Shaping a nanobody to an anti-sigma factor antagonist

How can one binder cover exposed hydrophobic side chains while accommodating the charged groups beside them? That is the problem posed by this largely helical site on an anti-sigma factor antagonist from Pseudonocardiaceae. All structures and outcomes here come from comparing computed models of the complex, and none is measured.

Target sequence: MTDGNEPPTTRISDSPGSSTVHVELVSNDEGRITLCGEIDHGVAPQLDDALDQLLAEGADRLVVDFQRLSFFDSACISALVRAHARVTERGGTVKLVNVDQYAHRVLQISGLLPLFDIEPET

Starting nanobody: EVQVVESGGGLVQPGGSLRLSCAASGFSSNTVTMYMGWYRQAPGNQHERVAIISNGGITNYPDSVKGRFTISRDNAKNTGYLQMNSLKSEDTAVYYCATVVIDSDGNGGVYWGQGTQVTVSS

The two are predicted to dock like this:
Amino acid sequence: MTDGNEPPTTRISDSPGSSTVHVELVSNDEGRITLCGEIDHGVAPQLDDALDQLLAEGADRLVVDFQRLSFFDSACISALVRAHARVTERGGTVKLVNVDQYAHRVLQISGLLPLFDIEPET
Amino acid sequence: EVQVVESGGGLVQPGGSLRLSCAASGFSSNTVTMYMGWYRQAPGNQHERVAIISNGGITNYPDSVKGRFTISRDNAKNTGYLQMNSLKSEDTAVYYCATVVIDSDGNGGVYWGQGTQVTVSS
Repeated sequence: MTDGNEPPTTRISDSPGSSTVHVELVSNDEGRITLCGEIDHGVAPQLDDALDQLLAEGADRLVVDFQRLSFFDSACISALVRAHARVTERGGTVKLVNVDQYAHRVLQISGLLPLFDIEPET
Repeated sequence: EVQVVESGGGLVQPGGSLRLSCAASGFSSNTVTMYMGWYRQAPGNQHERVAIISNGGITNYPDSVKGRFTISRDNAKNTGYLQMNSLKSEDTAVYYCATVVIDSDGNGGVYWGQGTQVTVSS
């Protein structure tokens, strides 16, 4: 229930399995990283670990999926920058998908929007 | 303070050449430049990446400019260059330099220049 008028909290709840990063090799050269819940300084290192795993498996096209992301902060921003730098150094690409209007605005304010191939939610 | 300043834009005839420069300064000694990149934006379009050079000298170009544009950098001066040859009317855009950095704490960031206009006359 979206009751934003009672507590001024941005942490409505972590889903069970809660705030985490899921990684999957989709094809020989494409990997998917799914951001789930709140990606803050406690969780952002999982994005680095996911990237390490995908790069070790030979992925050079990364898709970062925002569909299940409820919140992210500067730690997640930093992790995305690190991911972009490491992938770009290898000649690869990073695409962000299911980016809603709010996430799009945060990426815009942070200066990251032009770095990535962005596919908005539909 | 951190500054990223582009120069070298202007009006050029089709088939002509321009050389853009990107001077980055004001970073602390603890900051590592992961890559420098050139992006361009024509009115009504999203930013398009046109050249990337990594800290190790690895370059990447999209097909639209491959063979015509060459990125280089002088690490001692923290300055990047974009040599643009065989220019076409579709290359008309504002060109932006991006400097993607990581500090000693692992925090990532991107710094953009103000843009320099490149106009290829019809």

Numbering is sequential along each chain, with no antibody scheme applied. At the start, the binder's framework covers target Pro114 and Leu115, while its three binding loops, CDR1 to CDR3, meet the target between Ser78 and Glu89. Each design makes replacements in the best design so far and is compared with it.

1. Serine goes in place of Asn55, a CDR2 residue with no steady contact, and alanine in place of Gly108, whose CDR3 backbone hydrogen-bonds to target Ser78. Is predicted binding better, worse or the same?

Result: Far better, and both replacements are kept. Ser55 still has no steady partner, while Ala108 retains the backbone bond and rests against target Ser78 and Val81. The added methyl group may improve packing in this setting, though its effect is not isolated.

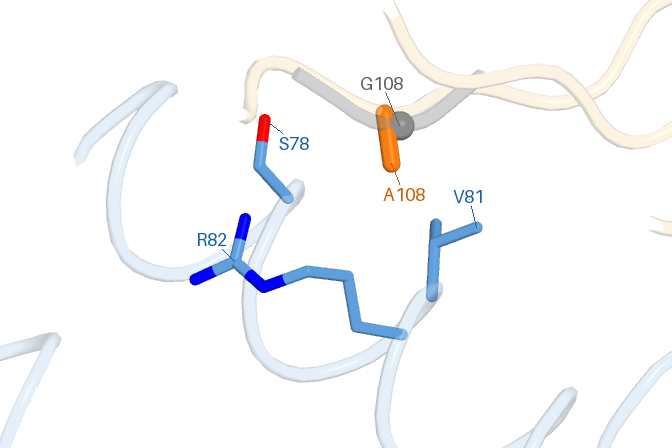
Alanine in place of Gly108, with the old residue gray, the new one orange, and target Ser78, Val81 and Arg82 blue. The close-ups each come from a single predicted structure, whose polar contacts are dashed; only those that persist from model to model count as bonds in the text.

2. Lysine goes in place of Ser54, which lies against target Glu89, and isoleucine in place of Gly109, which grazes target Val81. Is modelled binding better afterward, or not?

Result: It is far worse, and the design is dropped. The binder cannot be placed reliably on the target. Lysine beside glutamate suggests a salt bridge, but opposite charges also need suitable geometry, and either larger side chain may fit poorly.

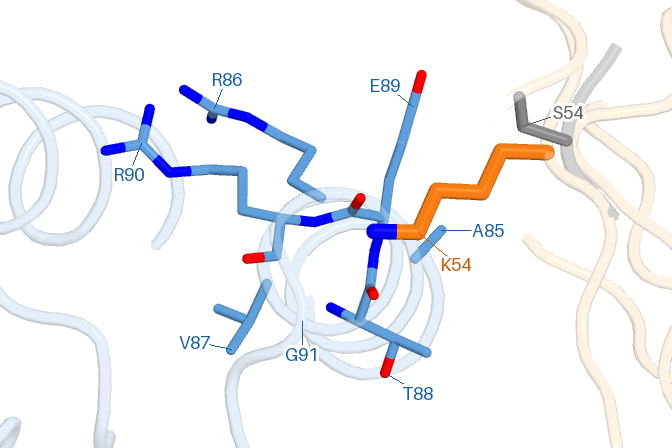
Lysine in place of Ser54, laid onto the earlier pose near target Thr88, Glu89 and Arg90.

3. Leucine goes in place of Asn107, which brushes target Ser78, and aspartate in place of Ala108, which bonds to Ser78 and touches target Val81. Is this predicted to strengthen or weaken binding?

Result: Predicted to weaken it greatly, so design 1 stands. No dependable arrangement of the complex emerges. One plausible cause is the cost of stripping water from a charged aspartate beside a hydrophobic valine.

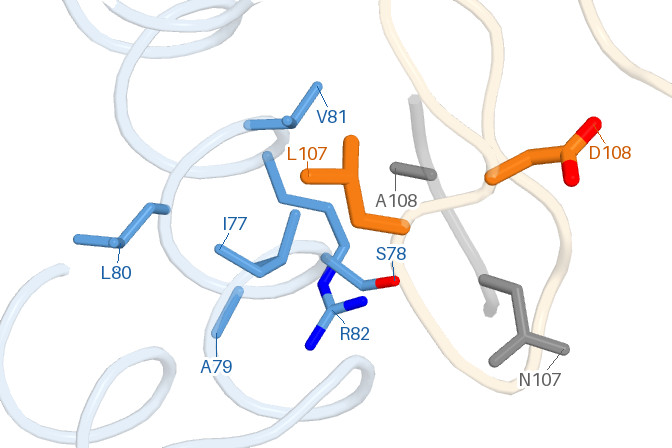
Leucine in place of Asn107 and aspartate in place of Ala108, overlaid on the earlier pose by target Ser78 and Val81.

4. Isoleucine goes in place of Ala108, which meets target Ser78 and Val81, and threonine in place of Gly109, at the edge of that valine. Does this leave expected binding better or worse?

Result: Far worse, and neither is kept. The binder's position is uncertain. Both new side chains branch close to the backbone, which could crowd the helix or restrict the bend of CDR3.

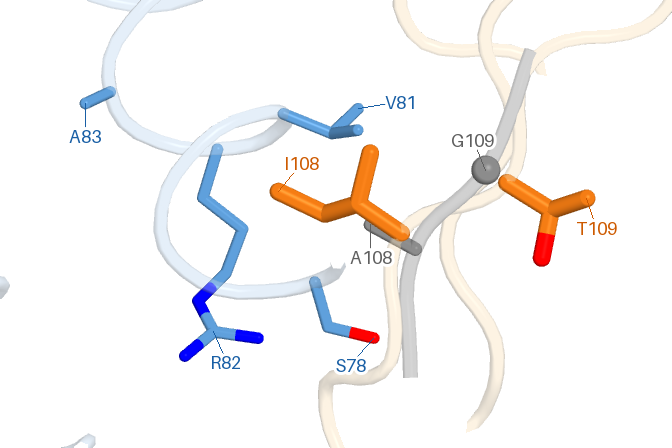
Isoleucine in place of Ala108 and threonine in place of Gly109, overlaid on the earlier pose by target Ser78, Val81 and Arg82.

5. Valine goes in place of Ile52 and histidine in place of Ile58, which touch target Thr88 and Glu89 respectively. Phenylalanine goes in place of Gly106, whose backbone bonds to target Arg82. Does the modelled binder become less sticky?

Result: Yes, much less sticky in the prediction, so all three are discarded. There is no trustworthy structure to inspect. Looser CDR2 packing or the loss of a flexible glycine could be responsible.

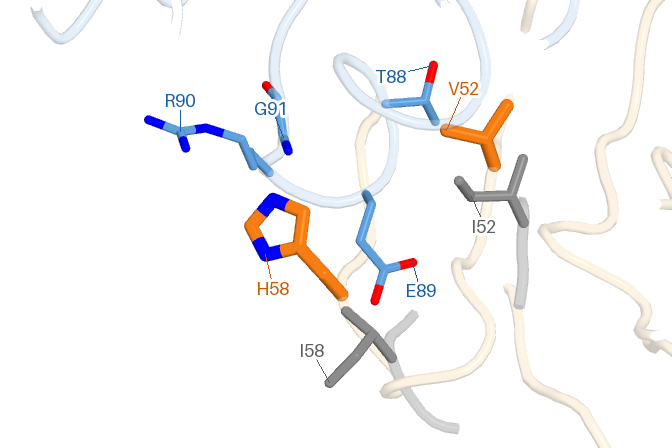
Histidine in place of Ile58 and valine in place of Ile52, with target Thr88 through Gly91.

6. Asparagine goes in place of Tyr35, a CDR1 residue that hydrogen-bonds to target His84 and covers it and Ala85. Arginine goes in place of Ser54, beside target Glu89, and tyrosine in place of Gly106, bonded to target Arg82. Is this a predicted improvement?

Result: No, a large step backward, leaving design 1 in place. The complex is too uncertain to assign contacts. With all three loops changed, no single replacement can be blamed.

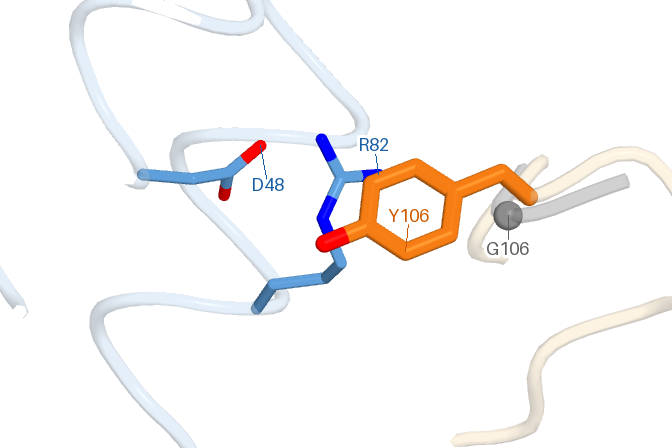
Tyrosine in place of Gly106, superimposed on the earlier pose near target Asp48 and Arg82.

7. Threonine goes in place of Ile58, which leans on target Glu89, and glycine in place of Ala108, which sits against target Ser78 and Val81. Is computed binding better, worse or the same?

Result: Worse, and the design is set aside. Thr58 hardly reaches target Glu89, and Gly108 keeps its backbone bond but loses the alanine's packing. Either loss may contribute.

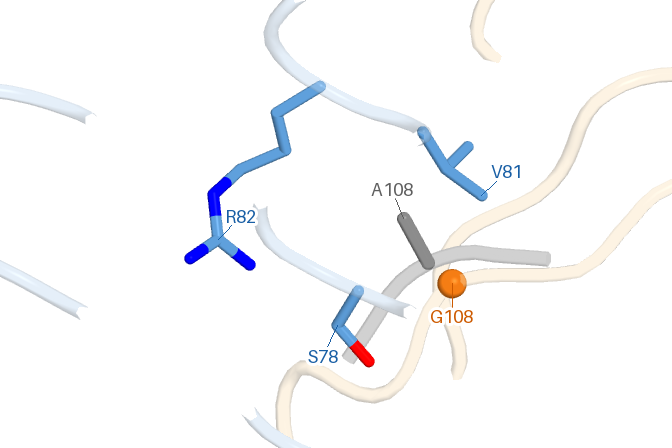
Glycine in place of Ala108, beside target Ser78, Val81 and Arg82.

8. Valine goes in place of Ile102, which rests on target Arg82, and glycine again in place of Ala108, against target Ser78 and Val81. Is predicted binding better, or not?

Result: It is worse, so design 1 remains. Val102 has no steady contact, and Gly108 offers only its backbone bond. Isoleucine's extra carbon may be needed to reach the arginine. Designs 7 and 8 share Gly108, but each also trims another contact, so neither isolates it.

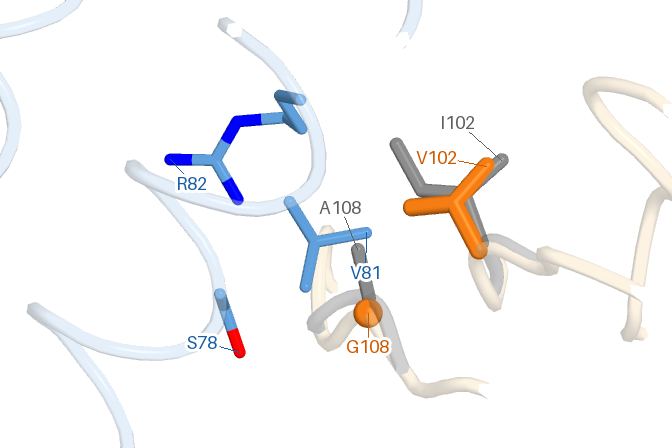
Glycine in place of Ala108 and valine in place of Ile102, with target Ser78, Val81 and Arg82.

9. Isoleucine goes in place of Val32, which has no steady partner, and asparagine in place of Tyr35, which engages target His84 and Ala85. Tyrosine goes in place of Gly109, which skims target Val81. Is this predicted to strengthen or weaken binding?

Result: Predicted to strengthen it greatly, and all three carry forward. Asn35 hydrogen-bonds to target Glu89 and the Ala85 backbone, and touches target Thr88. Ile32 remains unengaged, and Tyr109 still only skims the valine. In CDR2, Ser54 now meets target Thr88, Ser55 bonds to target Glu89, and Asn60 bonds to the backbone of target Gly91. Binder Val110 loses target Gly111. The smaller, polar Asn35 may let CDR2 settle closer, although its companions could also reshape the loops, and it does not rescue design 6.

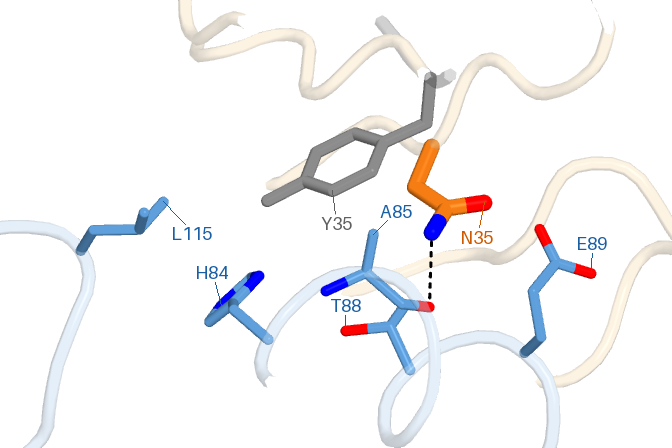
Asparagine in place of Tyr35, among target His84, Ala85, Thr88 and Glu89.

10. Proline goes in place of Asn35, bonded to target Ala85 and Glu89, and glycine in place of Ser54, against target Thr88 and Glu89. Alanine goes in place of Val110, which touches target Leu115. Does this leave modelled binding better or worse?

Result: Far worse, so design 9 stands. Pro35 touches target Ala85 and Glu89 without hydrogen bonds. Gly54 scarcely meets that glutamate, and Ala110 only brushes target Leu112 and Leu115. Binder Val100 gains target Val81, but the missing bonds and thinner packing probably outweigh this.

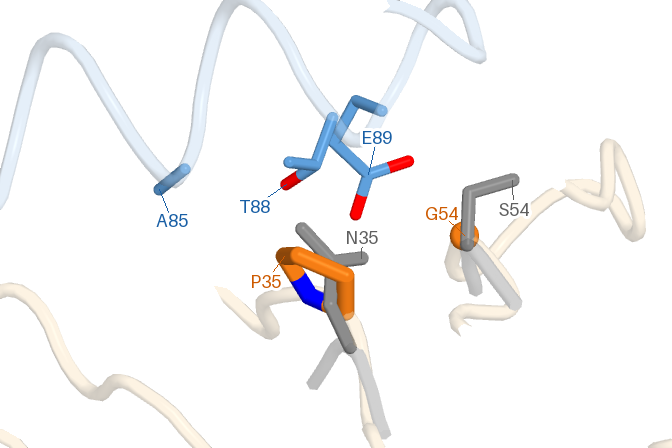
Proline in place of Asn35 and glycine in place of Ser54, with target Ala85, Thr88 and Glu89.

11. Arginine goes in place of Ser54, against target Thr88 and Glu89, and threonine in place of Ala108, now resting on target Val81 and Arg82. Is the binder expected to become less sticky?

Result: Yes, predicted stickiness falls sharply, and neither is retained. No convincing bound position is found. Both sites may be too tight for these side chains, despite arginine's attraction to glutamate.

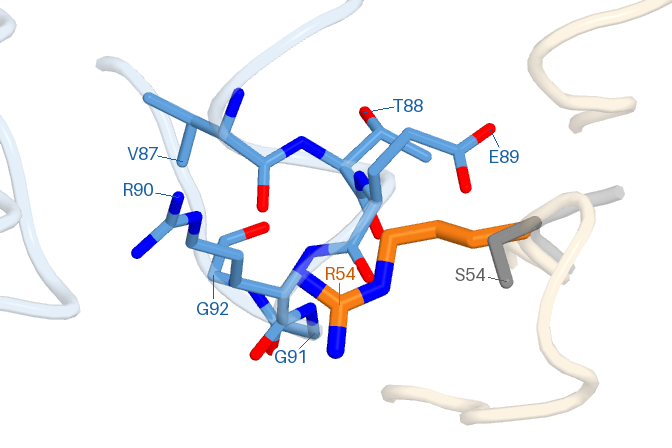
Arginine in place of Ser54, laid onto the earlier pose near target Thr88, Glu89 and Arg90.

12. Tyrosines go in place of Ser54, touching target Thr88 and Glu89, and Ser55, hydrogen-bonded to that glutamate. Leucine goes in place of Ala108, against target Val81 and Arg82. Is an improvement predicted?

Result: No, a large step backward, and all three are dropped. How the chains meet is unresolved. Added bulk where small residues already reach the target may push the surfaces apart.

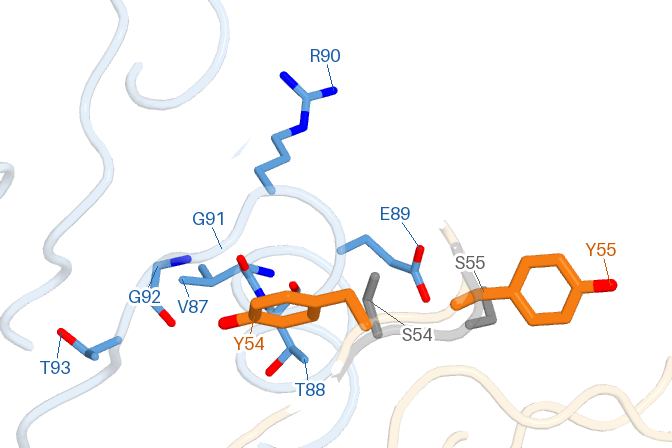
Tyrosines in place of Ser54 and Ser55, superimposed on the earlier pose by target Val87 through Thr93.

13. Lysine goes in place of Gly56, which grazes target Glu89, and methionine in place of Val110, which lies on target Leu115. Is predicted binding better, worse or the same?

Result: Far worse, and design 9 remains. No reliable contacts can be read. Lysine may strain the CDR2 turn, or long, flexible methionine may fit less neatly than valine.

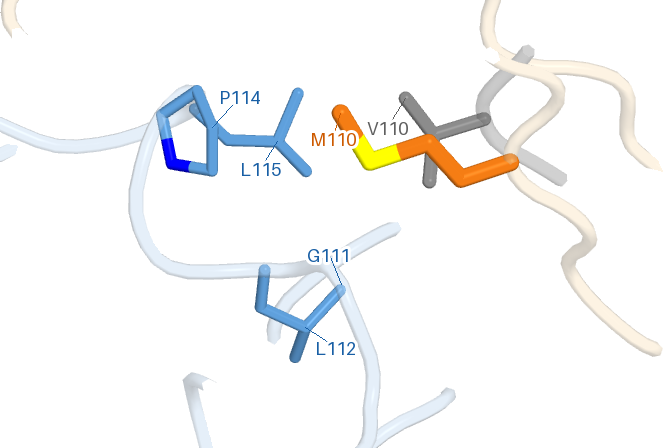
Methionine in place of Val110, near target Gly111, Leu112, Pro114 and Leu115.

14. Histidine goes in place of Ser54, against target Thr88 and Glu89, and leucine in place of Val100, against target Ala85 and Leu115. Is computed binding better, or not?

Result: It is about unchanged, and neither is adopted. His54 keeps the serine's contacts and bonds to the backbone of target Glu89, while Leu100 touches target Val81, His84 and Leu115. Binder Ala108 gains target Ser78, and binder Val110 regains target Gly111. However, binder Asn35 and Ile52 lose target Thr88, and binder Ser55 loses a bond to the glutamate. Gains and losses appear to cancel.

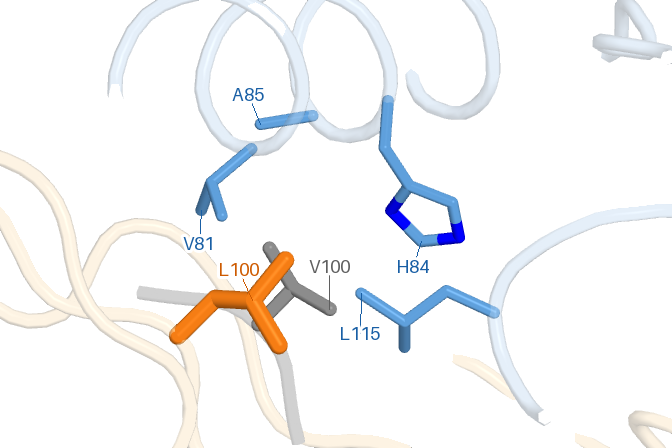
Leucine in place of Val100, among target Val81, His84, Ala85 and Leu115.

15. Asparagine goes in place of Met34, which now lacks a steady contact, and glycine in place of Ala108, against target Val81 and Arg82. Is this predicted to strengthen or weaken binding?

Result: Predicted to strengthen it, and both are kept. Asn34 has no steady partner, Gly108 bonds through its backbone to target Ser78, and binder Ile102 gains target Val81. Binder Ser55 loses a bond to target Glu89. These contacts do not fully explain the gain. Since Gly108 also appears in designs 7 and 8, its value may depend on its surroundings, or Asn34 may help indirectly.

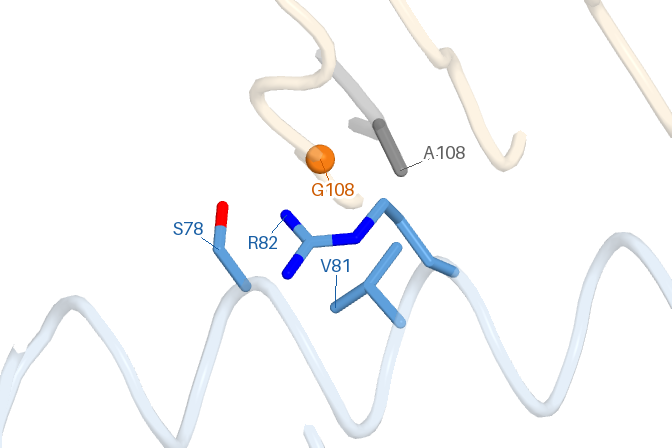
Glycine in place of Ala108, with target Ser78, Val81 and Arg82.

Design 15 is the best overall, with a confidently modelled interface and far better predicted binding than the start. It carries Ile32, Asn34, Asn35, Ser55 and Tyr109, with position 108 back at glycine.

Final nanobody: EVQVVESGGGLVQPGGSLRLSCAASGFSSNTITNNMGWYRQAPGNQHERVAIISSGGITNYPDSVKGRFTISRDNAKNTGYLQMNSLKSEDTAVYYCATVVIDSDGNGYVYWGQGTQVTVSS

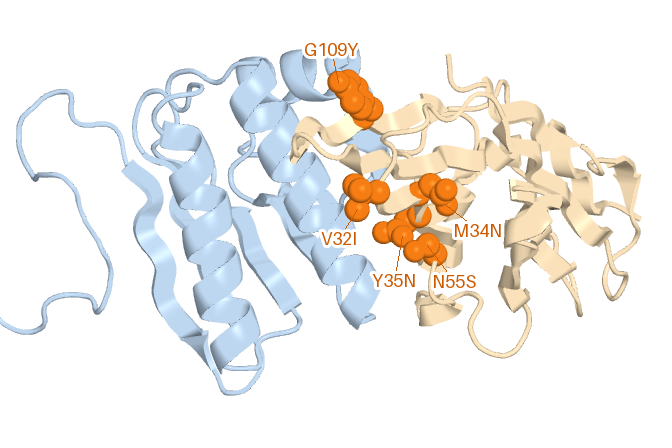
The final complex, with the target pale blue, the binder pale orange, and side chains that differ from the start as orange spheres.

What does this target want? The predictions favor aromatic and compact hydrophobic cover for target Pro114 and Leu115, supplied by binder Tyr39, His47, Trp112, Val100 and Val110. Nearby, binder Arg49 forms a salt bridge with target Asp117. The framework contacts are never varied, so their importance is inferred from structure alone.

Along target Ser78 to Gly91, the predictions favor isoleucine's reach at binder positions 52, 58 and 102, small polar side chains at 35, 54 and 60, and backbone hydrogen bonds from glycines at 106 and 108. Alanine also suits binder position 108, and histidine appears tolerated at 54.

They disfavor designs with anything larger than alanine at binder position 108, aromatic rings at 106, proline at 35, alanine or methionine at 110, or lysine, arginine, tyrosine or glycine at 54. Because the replacements always come in groups, these cautions apply most firmly to the combinations tried.